# Reading substitutions in a minibinder for an HTH LuxR-type protein

The target is an HTH LuxR-type domain-containing protein from Sphingobacterium, possibly just one domain of it: MRAKKETDEELLQLVRDQDSRVAYEELYKRFYAVLLRLAYQKIADFAAAEDIVQDILLQVWKRRTRIVLKERLASYLAKAVKYKVLDIIAKNKNKDLYLSAVGDELTGIISNTDYAARESLFKEYIDEELSKLPPRMRETFLLSREEGLTHEEIASQLGISIHTVSTHITKAISILKKKLLINSFLVIIS

The starting design is an 89-residue minibinder: SLEEEMKEVEKDLKKNKKKLKKLLKIAEKDPDAVDVDEIDEISEDIRDNYLQLGDEEALTEHIIGFNPAKAALGLTDEDQKERKKRKKQ

This is the structural model for those sequences.
Amino acid sequence: MRAKKETDEELLQLVRDQDSRVAYEELYKRFYAVLLRLAYQKIADFAAAEDIVQDILLQVWKRRTRIVLKERLASYLAKAVKYKVLDIIAKNKNKDLYLSAVGDELTGIISNTDYAARESLFKEYIDEELSKLPPRMRETFLLSREEGLTHEEIASQLGISIHTVSTHITKAISILKKKLLINSFLVIIS
Amino acid sequence: SLEEEMKEVEKDLKKNKKKLKKLLKIAEKDPDAVDVDEIDEISEDIRDNYLQLGDEEALTEHIIGFNPAKAALGLTDEDQKERKKRKKQ
């Protein structure tokens, strides 16, 4: 048996260069069970693990003419499982739970040793977005954050209800958070 | 050669990032002006580009950043269903 087996990379070459379905089926047989076990260990959901493995192996076929590897195919596929699981977890969490988990990982990526050098750019971005808020909402937010006024003090000073103050602050935070998430990603892909 | 093939992957990555940035800027103005399936497909292509290059840090950064940005832009499946529901009313 060992004397006639092609390597994984030889099979991939046949798939890529010759559209060999026989070679693809052999790769599928070699990797299905091990990738399924790996995915299940990470997500603990058998149906989701099957979907992950089926998608990864389908993508090997669909992208066969574009796959270029500087590492072993097995290592590539194991990484594909890892990051497909991460993507699924990120899609399926509610917004609050996902943002908490991302905050921890972003802290590890963003809060490195040169965070102080990034602080001035972050402040400039925040100040710019504040200037775009509706005037009363911006005024309410700045009184709370920069002047340290309580919601009651702000309500008295502006002649509006405490509920309106709370609504404006909550909405301002929501707007700024969304803008920050979008802008941070636009910078990542620039 | 392998080196030439890796340079083509890098070229594709740059192209895909530029296309994604353009579509997300359009979506920021009007989420109904973009094809979300196209956005998702380009994001998958970028992830594959990073995976082929072995740039696991960039791949992680992309996954972590893309999903919250997509949600903030109102482009989730739930957001699309809600907009279709409102249009029928």

The site is mostly helical. It includes a target loop from R66 to E71, a stretch of charged and aromatic residues from Y76 to K91, and a hydrophobic surface from L181 to I189. Binder helix 1 meets the loop and the hydrophobic surface, helix 2 lies by the loop and Y76, and helix 3 runs from Y83 to I182.

Every structure here is modeled, and every verdict on binding is a prediction drawn from the modeled interface, not a measurement. Each variant is compared with the parent, the best design up to that point.

## L73E

Problem: Binder L73, in helix 3, rests against target I182. What does glutamate do there?

Solution: L73E is predicted to diminish binding sharply, and no reliable bound structure emerges. A charge probably suits this hydrophobic contact poorly. The parent stays.

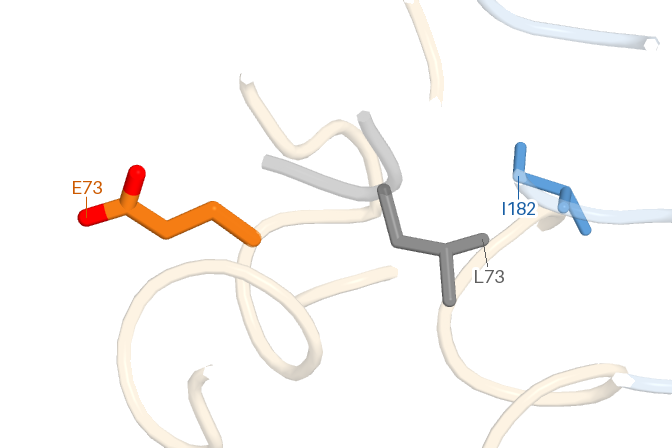
L73E laid onto the parent's pose near target I182, with the old side chain gray, the new one orange and the target's residues blue. Only one of the repeated predictions is pictured each time, with dashes for its possible hydrogen bonds; the text follows the consensus of the predictions, so the two can differ.

## F66A

Problem: Binder F66, in helix 3, touches target F185. What happens when it shrinks to alanine?

Solution: The substitution is predicted to be harmless, and is not kept. Alanine still reaches F185, and binder K21 gains contact with target L186. The ring appears dispensable.

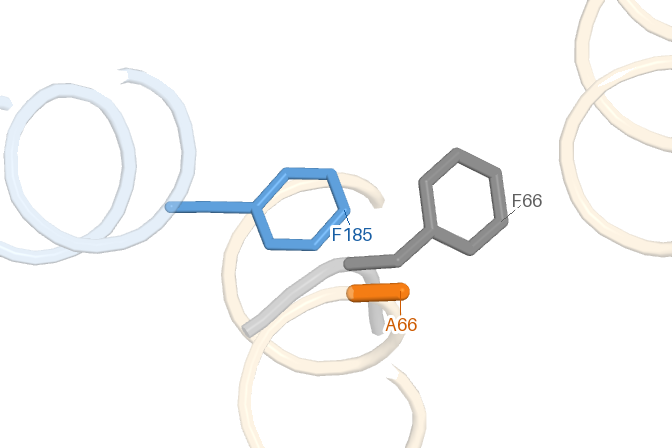
F66A beside target F185.

## K17M/L51T

Problem: Binder K17 (helix 1) touches target I189, while binder L51 (helix 2) sits against target Y76, K79 and A80. How do methionine and threonine compare?

Solution: The pair is expected to hurt, leaving the pose uncertain, and is dropped. Threonine may fill leucine's space poorly, but either substitution could be responsible.

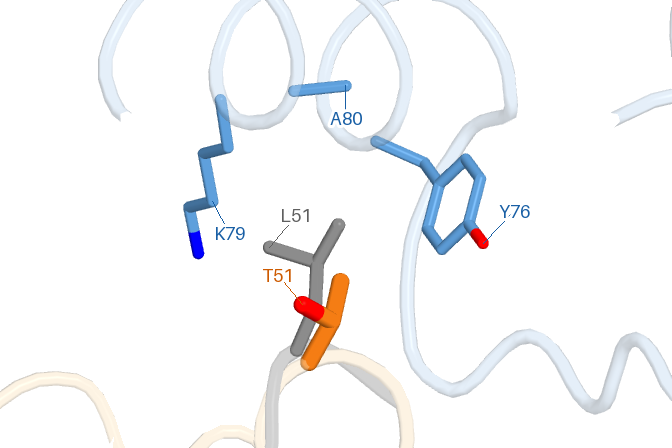
L51T with target Y76, K79 and A80.

## K17A/E56W

Problem: Binder K17 contacts target I189. Binder E56, in helix 3, forms salt bridges with target K79 and K82 and a hydrogen bond with Y83. What follows from alanine and tryptophan?

Solution: This variant is predicted to be very harmful and has no dependable pose, so the parent stands. Tryptophan cannot form those salt bridges, a plausible cause, although K17A may contribute.

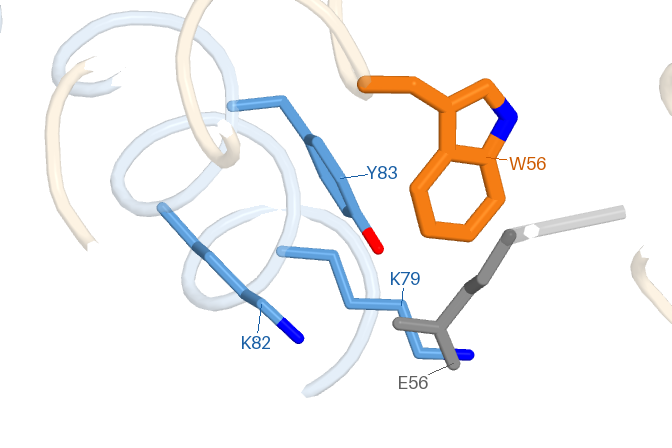
E56W laid onto the parent's pose by target K79, K82 and Y83.

## K21V

Problem: Binder K21, in helix 1, touches target I189 and hydrogen-bonds to S190. How does valine fare?

Solution: Predicted binding is about the same, and lysine stays. Valine contacts target L186 and I189, so hydrophobic packing may offset the lost hydrogen bond.

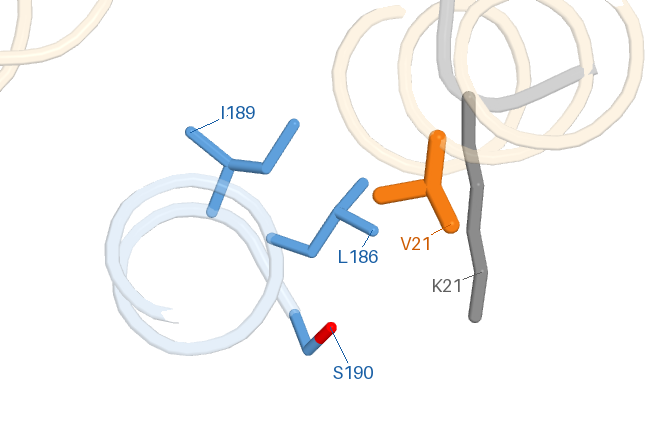
K21V with target L186, I189 and S190.

## L51M/L73T

Problem: Binder L51 meets target Y76, K79 and A80, and binder L73 meets I182. What if they become methionine and threonine?

Solution: Together they are expected to hurt badly, and neither is kept. The binder cannot be placed with confidence. Polar threonine beside I182 would echo L73E, but methionine's share is unknown.

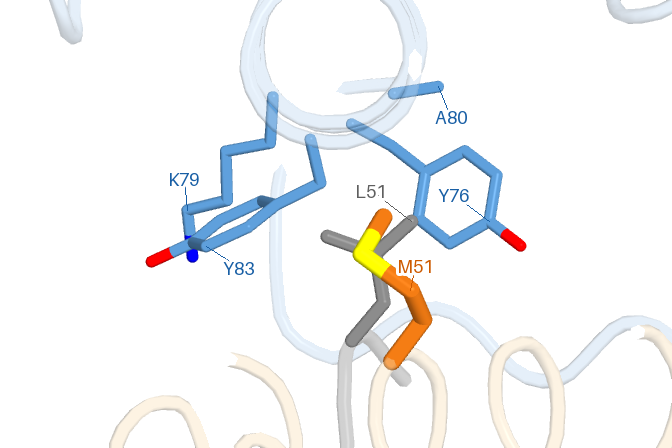
L51M with target Y76, K79, A80 and Y83.

## F66M

Problem: Binder F66 lies against target F185. What does flexible methionine do in its place?

Solution: F66M is predicted to diminish binding and is set aside. Methionine still touches F185, while binder E61 loses target I188 and binder E28 nears the like-charged target E129. These shifts may matter, but the contacts do not clearly explain why alanine is tolerated and methionine is not.

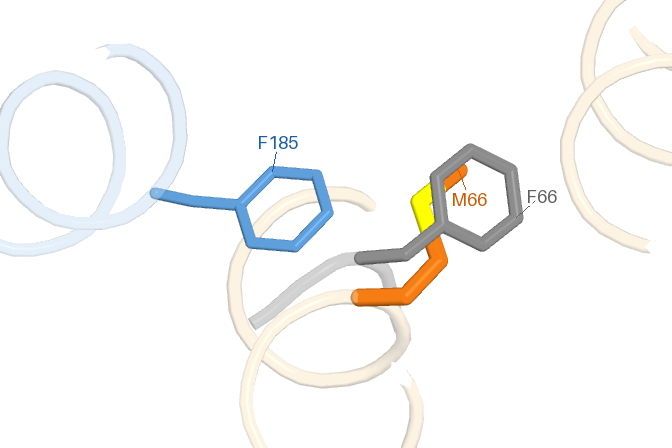
F66M beside target F185.

## K17E/E28R

Problem: In helix 1, binder K17 contacts target I189, and binder E28 only grazes target K179, I182 and L186. What comes of reversing both charges?

Solution: The reversal is predicted to be harmful, so the parent remains. Neither new residue holds a contact, the binder shifts, and helix 1 loses contacts with target L186, I189 and S190. Arginine may be repelled by K179, though K17E could equally be the cause.

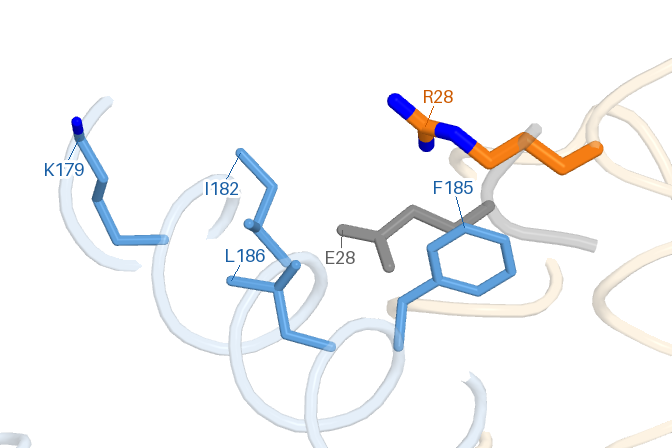
E28R with target K179, I182, F185 and L186.

## V9T

Problem: Binder V9, in helix 1, touches target V68. Does similarly shaped but polar threonine change anything?

Solution: V9T is expected neither to help nor to hurt, and is not adopted. Threonine loses V68, but binder L2 picks it up and binder D12 forms a salt bridge with target R66. This edge seems able to rearrange.

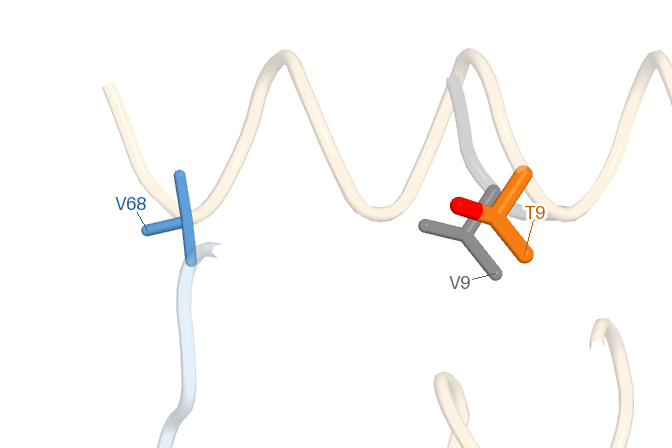
V9T near target V68.

## A72E

Problem: Binder A72, in helix 3, sits against target K178 and I182. How does glutamate fare here?

Solution: A large loss of binding is predicted, with no trustworthy pose, and alanine stays. Despite the nearby lysine, glutamate probably brings too much bulk and charge against I182.

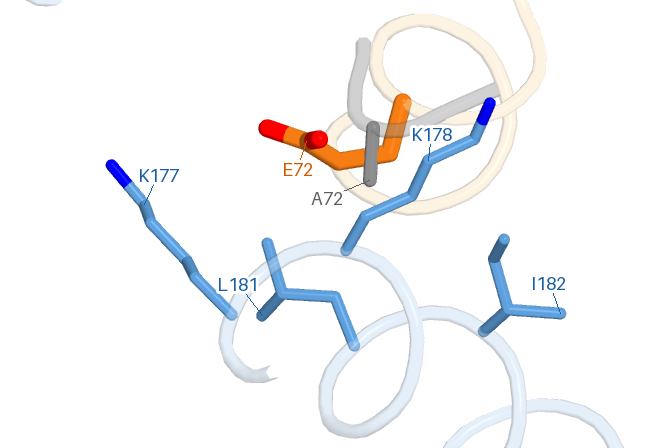
A72E with target K177, K178, L181 and I182.

## Q52Y/N67Q

Problem: Binder Q52 (helix 2) hydrogen-bonds to the backbone of target V68. Binder N67 (helix 3) hydrogen-bonds to target D87 and touches A90 and K91. What do tyrosine and glutamine bring?

Solution: The pair is predicted to be harmless but is not carried forward. Tyrosine lies against target R66, I67 and Y76, and glutamine retains A90 and K91. Both hydrogen bonds disappear, so new packing may balance lost polar contacts.

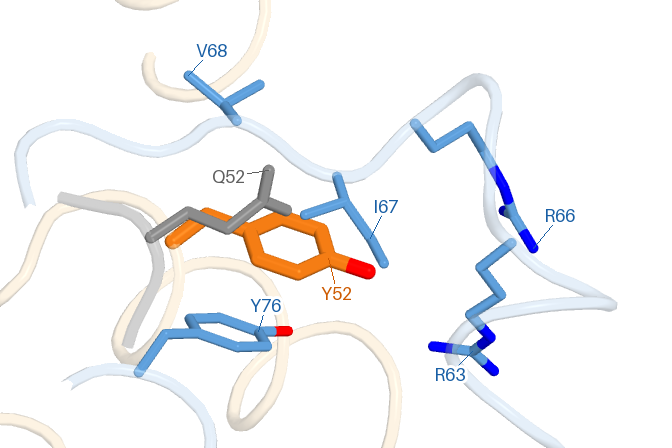
Q52Y with target R63, R66, I67, V68 and Y76.

## A72I

Problem: Binder A72 contacts target K178 and I182. What about a larger, hydrophobic isoleucine?

Solution: A72I is expected to hurt, and the pose becomes uncertain, so it is dropped. With both isoleucine and glutamate disfavored, this spot likely has room only for a small side chain.

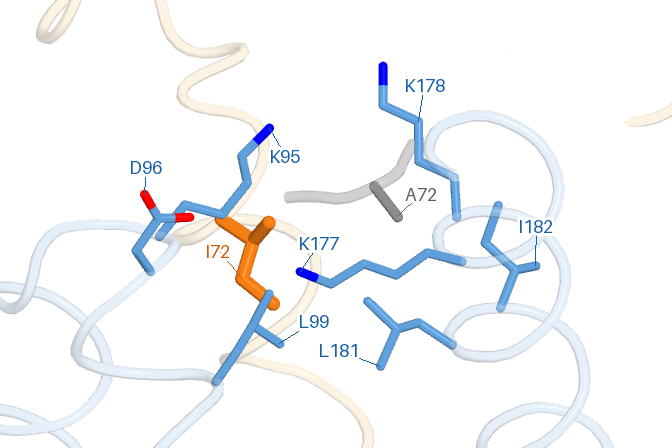
A72I laid onto the parent's pose, with target residues including K178, L181 and I182.

## L73A

Problem: Binder L73 rests on target I182. What happens with alanine, nonpolar but short?

Solution: L73A is predicted to diminish binding, and leucine stays. Alanine makes no lasting contact, the pose moves, and binder L20 loses target F185 and I189. Alongside the glutamate and threonine variants, this suggests the position needs both reach and hydrophobicity.

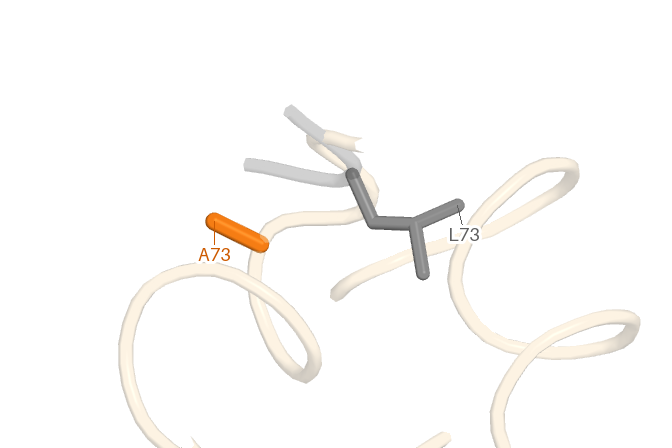
L73A, with the parent laid onto the variant's pose and no target residue near enough to draw.

## D48F

Problem: Binder D48, in helix 2, forms a salt bridge with target R63 and a hydrogen bond with Y76. What does phenylalanine make of this spot?

Solution: D48F is predicted to boost binding and becomes the parent. The ring nestles against target R63, R66, I67 and Y76, and binder Q52 gains a hydrogen bond to the R66 backbone. Arginines offer flat faces and aliphatic stems as well as charge, so covering this patch probably outweighs the lost polar bonds.

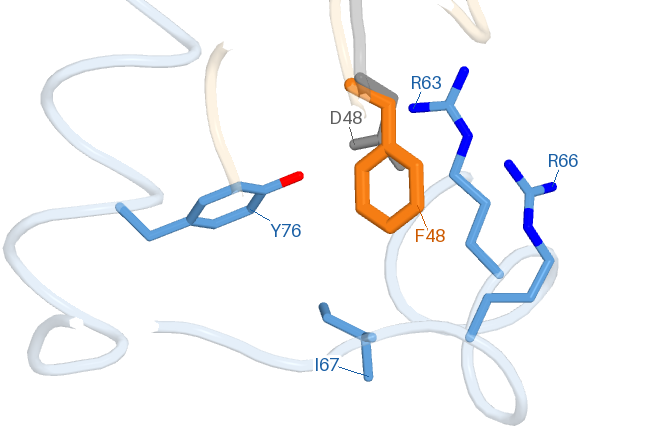
D48F with target R63, R66, I67 and Y76.

## L2M/N67H

Problem: Binder L2, in helix 1, brushes target V68 and L69. In this parent, binder N67 hydrogen-bonds to target D87, touches K91 and makes a backbone hydrogen bond with N94. How do methionine and histidine perform?

Solution: The pair is predicted to be helpful, and both pass into the new parent. Methionine reaches target K70. Histidine keeps the D87 bond and contacts A90 and K91, without the N94 bond. Added packing may explain the gain, but neither substitution can be credited alone.

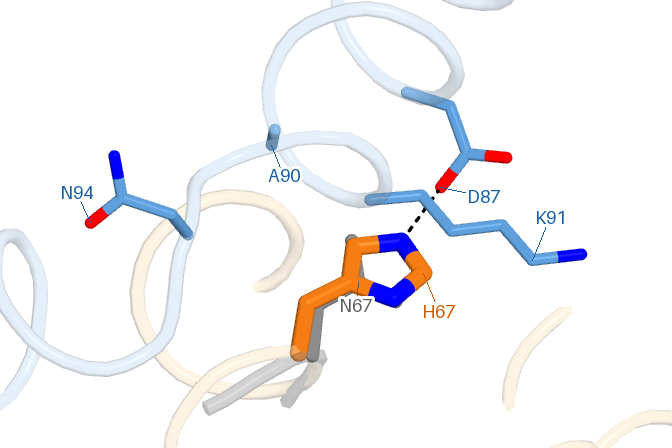
N67H with target D87, A90, K91 and N94.

## P68I/A71G

Problem: In helix 3, binder P68 touches target Y98 and L181, while binder A71 has no persistent contact. What do isoleucine and glycine change?

Solution: Predicted binding holds level, and the parent is retained. Isoleucine contacts target L97 and L181, apparently trading one hydrophobic partner for another, and glycine just skims N94.

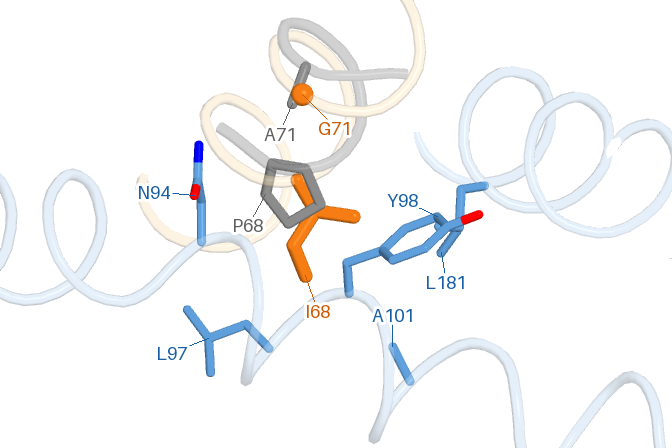
P68I/A71G with target N94, L97, Y98, A101 and L181.

## D45W/T60I

Problem: Binder D45 (helix 2) forms salt bridges with target R63 and R66, and binder T60 (helix 3) lightly touches target Y83 and L86. What follows from tryptophan and isoleucine?

Solution: The variant is predicted to be harmless and is not kept. Tryptophan lies against both arginines, and isoleucine against Y83 and L86. Salt bridges from binder E28 to target K179 and binder E44 to target K84 also vanish, so gains and losses may cancel.

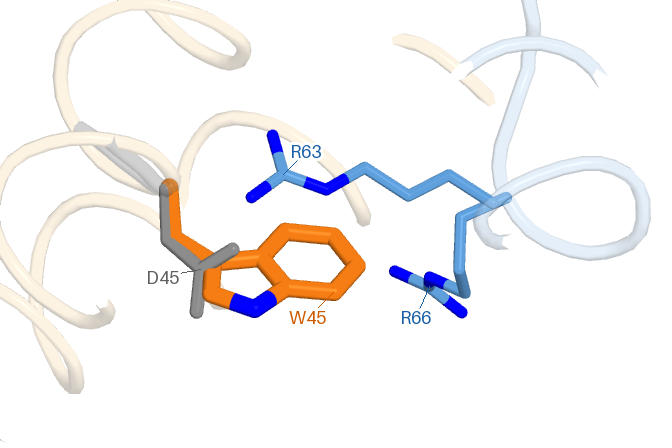
D45W with target R63 and R66.

## T60S

Problem: Binder T60 sits at the fringe of target Y83 and L86. Does serine make a difference?

Solution: No appreciable change in binding is predicted, and threonine stays. Serine grazes the same residues, suggesting that the methyl group contributes little.

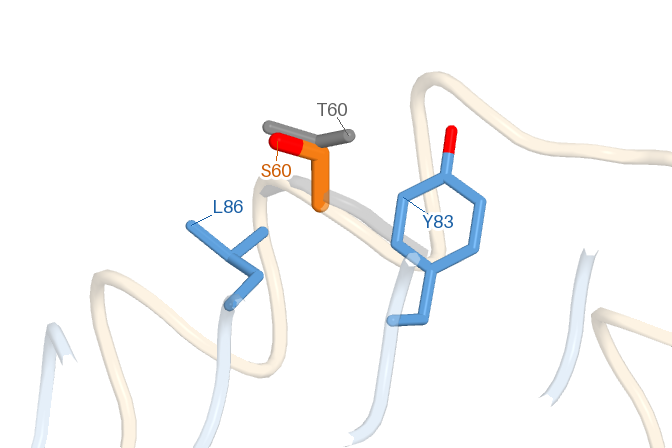
T60S with target Y83 and L86.

## What this target wants from a binder

The best design is L2M/D48F/N67H, which has a confidently modeled interface and is predicted to bind far better than the start: SMEEEMKEVEKDLKKNKKKLKKLLKIAEKDPDAVDVDEIDEISEDIRFNYLQLGDEEALTEHIIGFHPAKAALGLTDEDQKERKKRKKQ

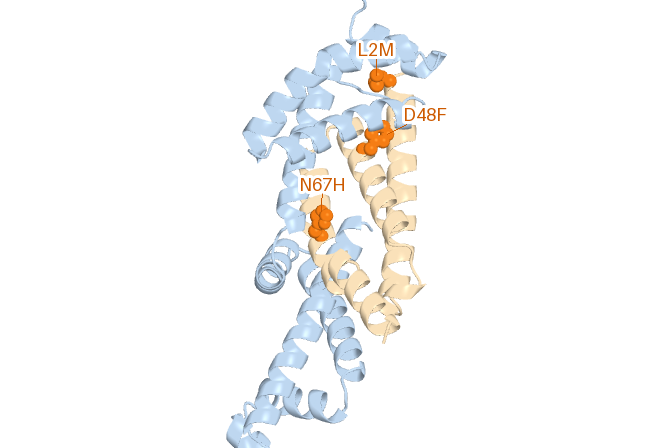
The final complex, with the target pale blue, the binder pale orange and the side chains that differ from the start as orange spheres.

At the target's hydrophobic surface, the predictions favor a small side chain at binder position 72 and a leucine-sized hydrophobe at 73, both against target I182. Binder L20 and L24 cover neighboring F185, L186 and I189, though neither is varied here. At the loop, the predictions favor phenylalanine at binder 48 against target R63, R66, I67 and Y76. Methionine at 2 and histidine at 67 are favored as a pair.

The predictions also support keeping binder K17, L51 and the acidic E28 and E56, which pair with target lysines. That evidence is weaker, since each changes only alongside another substitution. Binder positions 9, 21 and 60 appear forgiving, as do 45, 52, 68 and 71 in the pairs tried.

The changes to avoid, by these predictions, are bulk at binder 72, glutamate at 72 or 73, a short side chain at 73 and methionine at 66.